Engineer: What is the target, and where does the binder sit on it?

Analyst: It is an SCP domain-containing protein, possibly just one domain of a longer chain. The binder, a nanobody, is modelled against a helical face and the loop that follows it, with a nearby strand at the edge. All structures and binding outcomes here come from computation, and none is an experimental measurement.

Engineer: Here are the sequences, numbered straight along each chain with no antibody scheme.

Target: MKMLRAIAVAVLSSACLGAAQPPSATGDFGAQTLALINSYRTSRGLAPLAANGTLKALARQHSQYQATRRHMSHDGFRHRSAQAKAAGLSIVCSENVGSGHLTPQQLFSGWRRSPGHNTNLLRPNLRYAGVSVVAGYSTFFACQ

Starting nanobody: EVQLVESGGGLVQAGGSLRLSCVASGISPNLNHGAWYRQPPGNERDWVATIGKSKTFYADSVKGRFTVSRDNAKNTLYLQMNSLEPEDTATYYCWDYKRIIWGQGTLVTVSS

Predicted complex (target, then binder):
Amino acid sequence: MKMLRAIAVAVLSSACLGAAQPPSATGDFGAQTLALINSYRTSRGLAPLAANGTLKALARQHSQYQATRRHMSHDGFRHRSAQAKAAGLSIVCSENVGSGHLTPQQLFSGWRRSPGHNTNLLRPNLRYAGVSVVAGYSTFFACQ
Amino acid sequence: EVQLVESGGGLVQAGGSLRLSCVASGISPNLNHGAWYRQPPGNERDWVATIGKSKTFYADSVKGRFTVSRDNAKNTLYLQMNSLEPEDTATYYCWDYKRIIWGQGTLVTVSS
């Protein structure tokens, strides 16, 4: 089993922010980002990822850590993977991080355009994921 | 501009069935590929089923009970929900992933 880690280099481009309509029900940035990732996976013949509360909580904790330090990192990735295993998921996990994105579309596009992050979005055997953004710092944490 | 309108939600007893519809309308309203998501009360919107170009996918929690299908002539996506459980209570949303748009949602309440 392989674990892929990628360090995000957030490229802040002058995005054409169209008249973005917020999601109607909850406005959950992470859930909307995961829906975009799932659309991308489906376009490549891969199964969508189901949301998982444990993985979302781990992603939120890591986004909070990054926000506190004002720095992107994969610090604690092995511990998060062990926590996923302890919750009944696989220890085989993938992680993307990011910073400075204003919309779910910008975050998804930034990861898709980065080869290492893109590899993690398209891991074929992932089944569950959580995405969380705290104070502009983001984490995608997905496991088999 | 395309709009998605879900219908077919309602109150149903556990063990029952419902069929949801999602109709695409507007200019060039083709709905060839799409997905169903659901949002339980107090929870995030979560993936249920996808009908893509060549493959159909189901979340583990609904596999064997739910069937997604489409009628391209009517620009309609369907979700047949059988053997409903109280845990299926949610607002169900249609998602057009080519156009990146959501429908308005239809509420399904499954009573025990």

Which residues meet at the start?

Analyst: The nanobody's CDR3 lies on the helix, with W95 against target A35, L36 and S39, Y97 against S39, and I100 against L36. In CDR2, T50, K55 and F57 cover the target's T42 and its loop from G45 to P48. The framework takes part too. Its Y37 and W102 hydrogen-bond to target N38 and Q32, W47 rests on P48, and D46 bonds to the backbone of A51. Binder E44 and D60 form salt bridges with target K56 and R127.

Engineer: Take K55->T + F57->L. Binder K55 hydrogen-bonds to the backbone of target G45, and F57 lies against T42, L46, A47 and P48. What happens?

Analyst: Predicted affinity falls sharply, and the model finds no reliable placement for the nanobody. Threonine has less reach than lysine and leucine lacks the flat ring, so either mutation could be responsible. The starting sequence remains the working design.

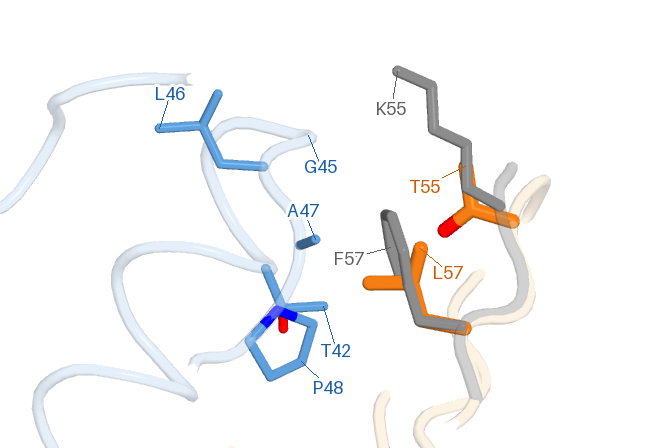
K55->T + F57->L overlaid on the earlier pose near target T42 and G45 to P48, with old side chains gray, new ones orange and target residues blue. Each close-up shows one of several predicted models, with close polar atoms joined by dashes; the discussion ignores those that don't recur across predictions.

Engineer: What about F57->V alone, at that same contact with target T42 and the loop?

Analyst: It is predicted to destabilize the complex severely, leaving no trustworthy pose. Valine is hydrophobic but short, and probably cannot span the surface from helix to loop as the ring does.

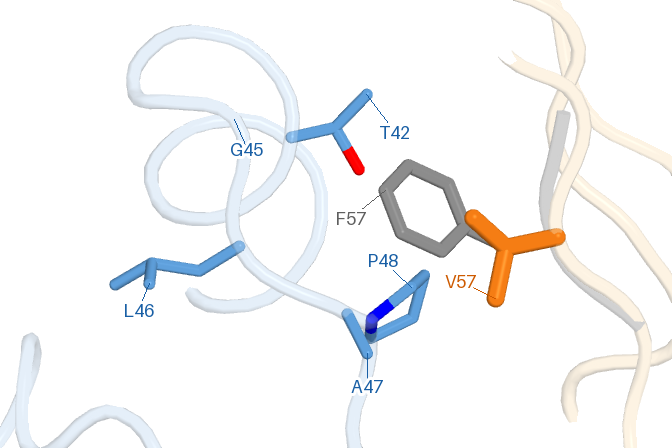
F57->V overlaid on the earlier pose, with target T42 and G45 to P48.

Engineer: In CDR3, Y97 rests on target S39. How does Y97->W fare?

Analyst: Predicted affinity is higher, and this variant becomes the working design. W97 rests on the same serine. Its broader ring may cover that part of the helix better, since a small serine leaves room above it, but no new partner appears to explain the gain.

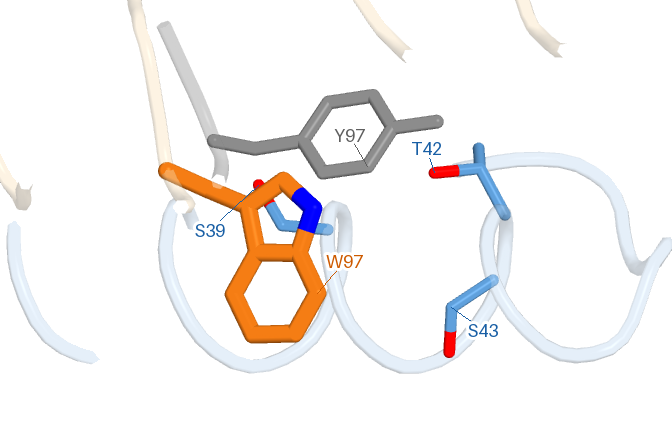
Y97->W beside target S39, T42 and S43.

Engineer: Binder I100 now touches target L36 and Q105. What does I100->P do?

Analyst: It is predicted to weaken binding, so isoleucine stays. Proline keeps the contact with L36 but loses Q105. It also restricts the backbone, which may make CDR3 fit less comfortably.

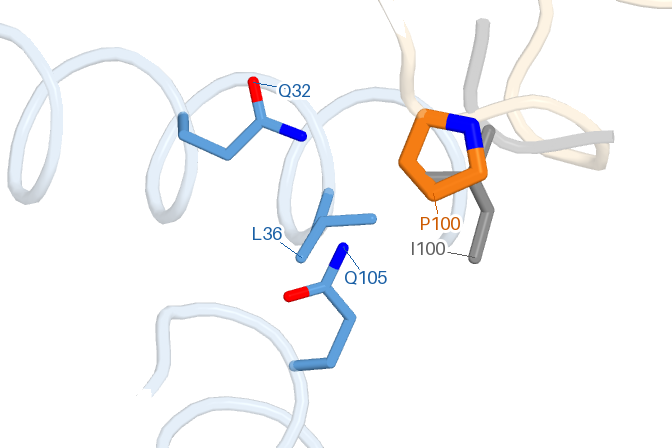
I100->P with target Q32, L36 and Q105.

Engineer: And F57->V + I100->L, changing both the ring on the target loop and the side chain on target L36?

Analyst: This variant is far less likely to bind, by the model, and has no dependable pose. F57->V already had that effect alone, so we learn little about leucine at 100.

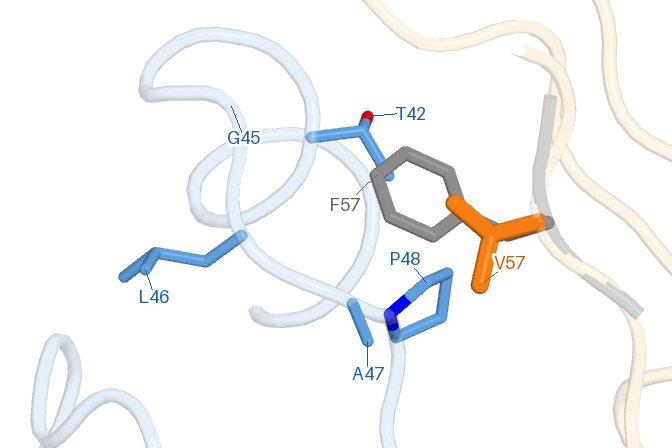
The F57->V mutation of this variant overlaid on the earlier pose, near target T42 and G45 to P48.

Engineer: Consider N30->S + W97->Y. Binder N30, in CDR1, has no lasting contact with the target, while W97 sits on target S39.

Analyst: Predicted affinity is about unchanged, and the working design keeps N30 and W97. S30 makes no lasting contact either, Y97 lies on S39, and binder E44 picks up target A31. Reversing the earlier gain might be expected to cost something. Either S30 compensates or tryptophan's advantage is not robust.

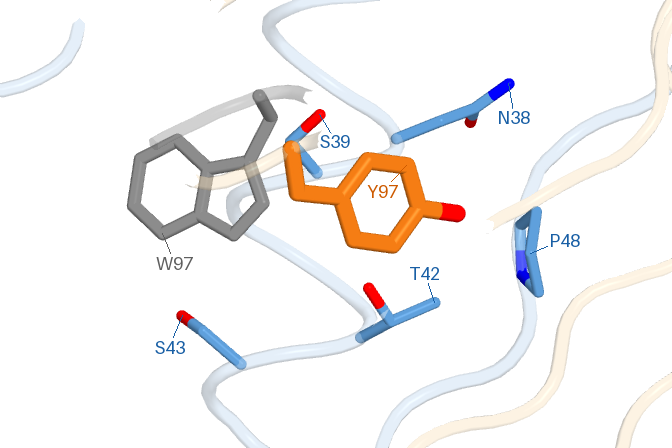
W97->Y with target N38, S39, T42, S43 and P48.

Engineer: How about F57->W + I100->N? The old residues cover the target's loop and its L36 and Q105, respectively.

Analyst: The pair is predicted to weaken binding greatly, and the model cannot settle on a pose. A polar asparagine may be a poor partner for leucine, or the larger ring may be hard to accommodate here. This variant cannot separate the two.

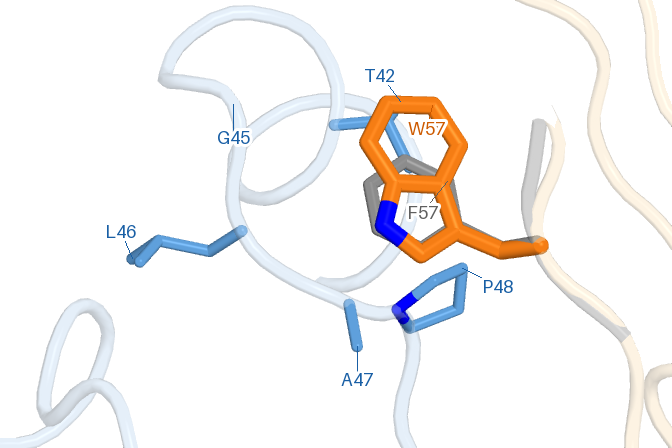
F57->W overlaid on the earlier pose, beside target T42 and G45 to P48.

Engineer: What if I100->F alone replaces the isoleucine on target L36 and Q105?

Analyst: Predicted affinity is much lower. F100 still meets L36 but not Q105, and binder W97 gains a contact with target S43. Those contacts hardly explain so large a drop. Perhaps a rigid ring is the wrong shape for this spot, however hydrophobic it is.

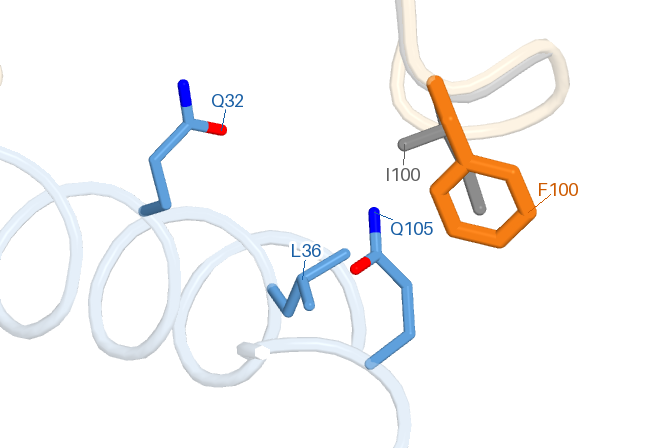
I100->F among target Q32, L36 and Q105.

Engineer: Now F57->L by itself, where the ring lies across target T42, L46, A47 and P48?

Analyst: The complex is predicted to be strongly destabilized, with no credible pose. Leucine at 57 is therefore damaging without any mutation at 55. An aromatic face can stack against proline and lie along a loop's backbone, which a branched aliphatic chain probably does less well.

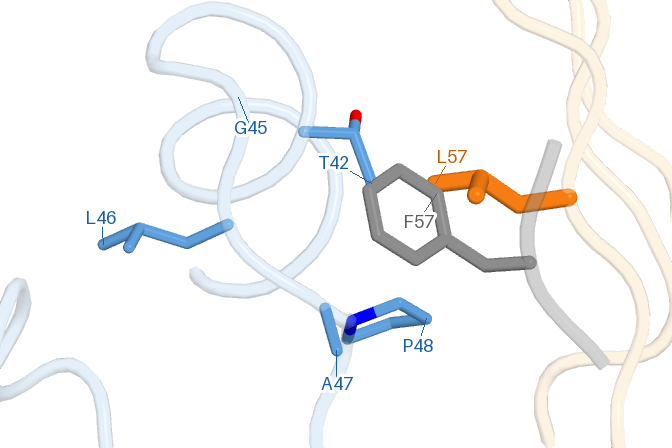
F57->L next to target T42 and G45 to P48.

Engineer: Take K55->Q + I100->T. The lysine bonds to the backbone of target G45, and the isoleucine contacts L36 and Q105.

Analyst: Predicted affinity drops steeply, and the nanobody's placement becomes uncertain. Glutamine removes a positive charge, while threonine offers less nonpolar surface to L36. Either could matter, and neither is kept.

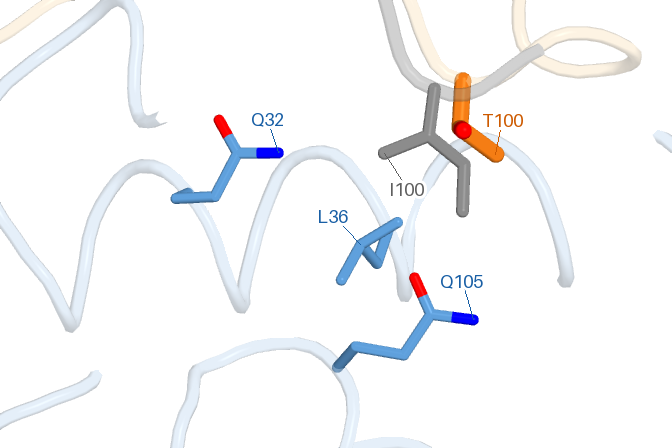
I100->T overlaid on the earlier pose, with target Q32, L36 and Q105.

Engineer: What does the model make of F57->S, again at the contact with target T42 and the loop?

Analyst: It rates the variant much less likely to bind and offers no firm pose. Serine is small and polar, so it presumably leaves the patch around A47 and P48 uncovered.

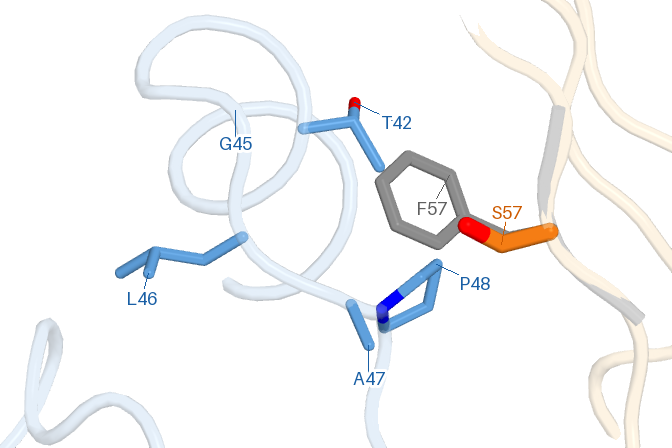
F57->S overlaid on the earlier pose, facing target T42 and G45 to P48.

Engineer: Binder T50, in CDR2, sits against target T42. What comes of T50->S?

Analyst: A large fall in predicted affinity, with no convincing pose, so threonine stays. Serine keeps the hydroxyl and lacks only a methyl group. That methyl may fill a snug space against T42, or threonine's branching may steady the nanobody's own strand.

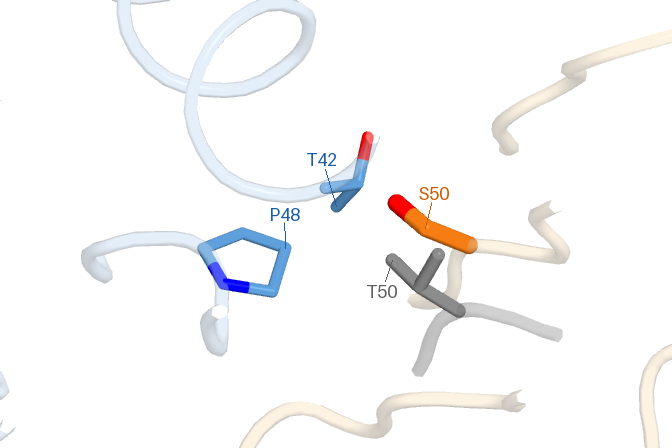
T50->S with target T42 and P48.

Engineer: Next is H33->G + F57->W. Binder H33, in CDR1, only grazes target T42 and S43, while F57 covers T42, L46, A47 and P48.

Analyst: Together they are predicted to stabilize the complex, and both join W97 in the working design. G33 has no persistent target contact. W57 keeps the old ring's partners and adds G45, and binder E44 gains target A31. Removing histidine may relieve crowding near the helix, or the wider ring may cover the loop better, but neither can take the credit alone. Tryptophan can evidently fit at 57, at least alongside G33 and I100.

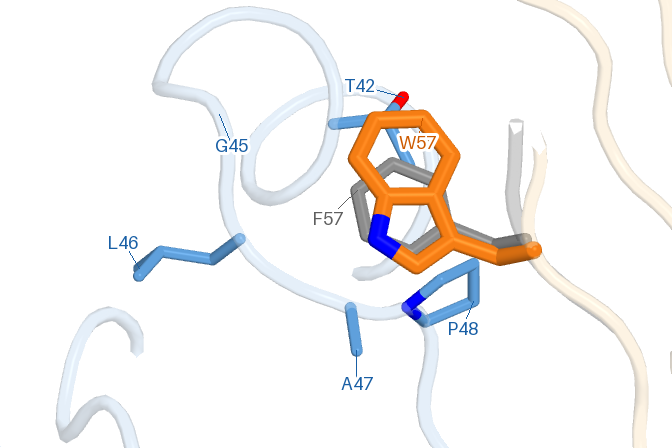
F57->W beside target T42 and G45 to P48.

Engineer: Suppose W57->F restores the smaller ring while G33 stays. W57 currently spans target T42 and G45 through P48.

Analyst: Predicted affinity holds roughly level, and W57 remains in the working design. F57 keeps L46, A47 and P48 but loses T42 and G45. The extra reach thus seems to matter little, which hints that H33->G supplied much of the preceding gain.

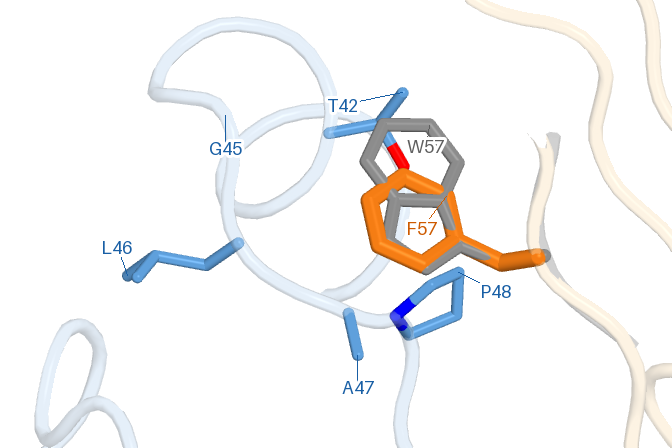
W57->F with target T42 and G45 to P48.

Engineer: And W57->Y + I100->Q? The tryptophan covers that same stretch, and in this design I100 touches only target L36.

Analyst: These mutations are predicted to destabilize the complex badly, and no reliable pose emerges. Every variant with a polar residue at 100 has fared this way, which casts suspicion on glutamine. Each also carried another mutation, though, and tyrosine's hydroxyl could be at fault here.

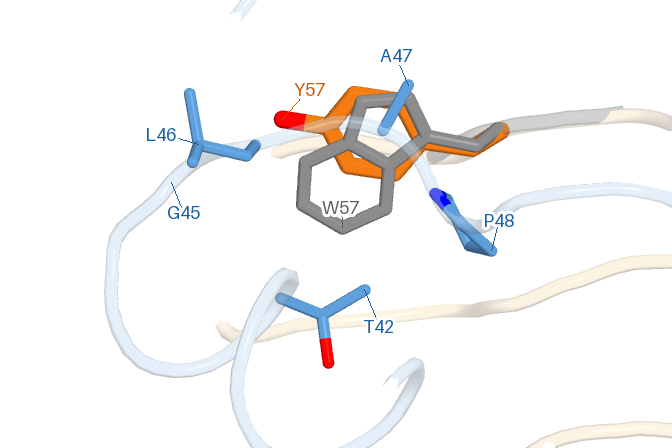
W57->Y overlaid on the earlier pose, near target T42 and G45 to P48.

Engineer: What about K55->Q + W57->F? Binder K55 now just brushes target G45, and W57 lies over T42 and the loop.

Analyst: Predicted affinity is far lower. Q55 still brushes G45, and F57 contacts L46, A47 and P48, as it did alone. Since W57->F by itself was about neutral, the loss points to K55->Q, at least in this combination. The contacts do not show why. Lysine's charge might favor the exposed backbone carbonyls at the end of the target helix, or help to shape CDR2.

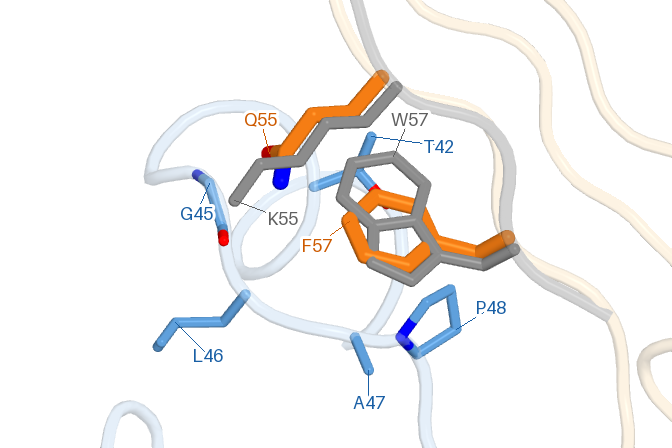
K55->Q + W57->F beside target T42 and G45 to P48.

Engineer: How does I100->L do on its own, replacing the isoleucine against target L36?

Analyst: It is predicted to strengthen binding and is carried into the working design. L100 keeps the contact with L36. Elsewhere, binder W97 gains a backbone hydrogen bond to target S39 and a contact with S43, and framework R45 reaches target T26. Leucine has the same size as isoleucine but branches farther from the backbone, which may let CDR3 settle better on the helix. The earlier loss with L100 probably came from its partner, F57->V.

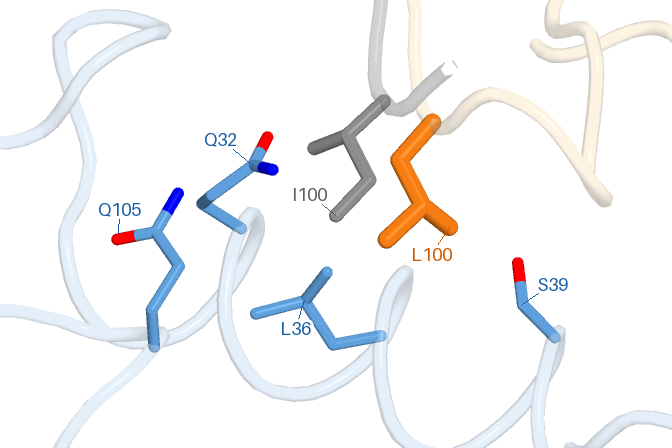
I100->L with target Q32, L36, S39 and Q105.

Engineer: Which design comes out best overall?

Analyst: The one carrying H33->G + F57->W + Y97->W + I100->L. Its predicted affinity is far higher than that of the starting nanobody, and its interface is modelled with confidence.

Final nanobody: EVQLVESGGGLVQAGGSLRLSCVASGISPNLNGGAWYRQPPGNERDWVATIGKSKTWYADSVKGRFTVSRDNAKNTLYLQMNSLEPEDTATYYCWDWKRLIWGQGTLVTVSS

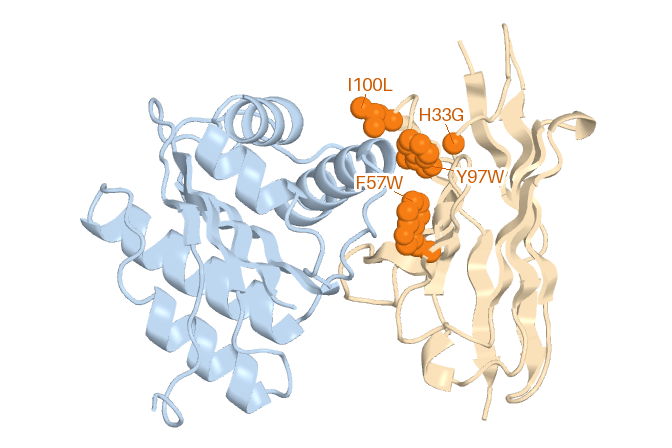
The whole final complex, with the target pale blue, the binder pale orange and side chains that differ from the start shown as orange spheres.

Engineer: So what does this target want from a binder?

Analyst: The predictions favor an aromatic ring at binder position 57 over the target's L46, A47 and P48, with phenylalanine and tryptophan about equal once G33 is present. They also favor threonine at 50 against target T42, and lysine at 55 near G45. On the helix, they prefer a medium aliphatic side chain at 100 against L36, with leucine ahead of isoleucine. At 97, tryptophan over S39 has an uncertain edge on tyrosine. Glycine at 33 appears helpful, though it was never introduced alone.

Binder W95, W102, Y37, W47 and D46 also carry the modelled interface, as do the salt bridges from E44 and D60 to target K56 and R127, but no variant probes them. The predictions argue against valine, leucine or serine at 57, serine at 50, glutamine at 55, and proline or phenylalanine at 100. Polar residues at 100 look unfavorable too, although that evidence comes only from paired mutations.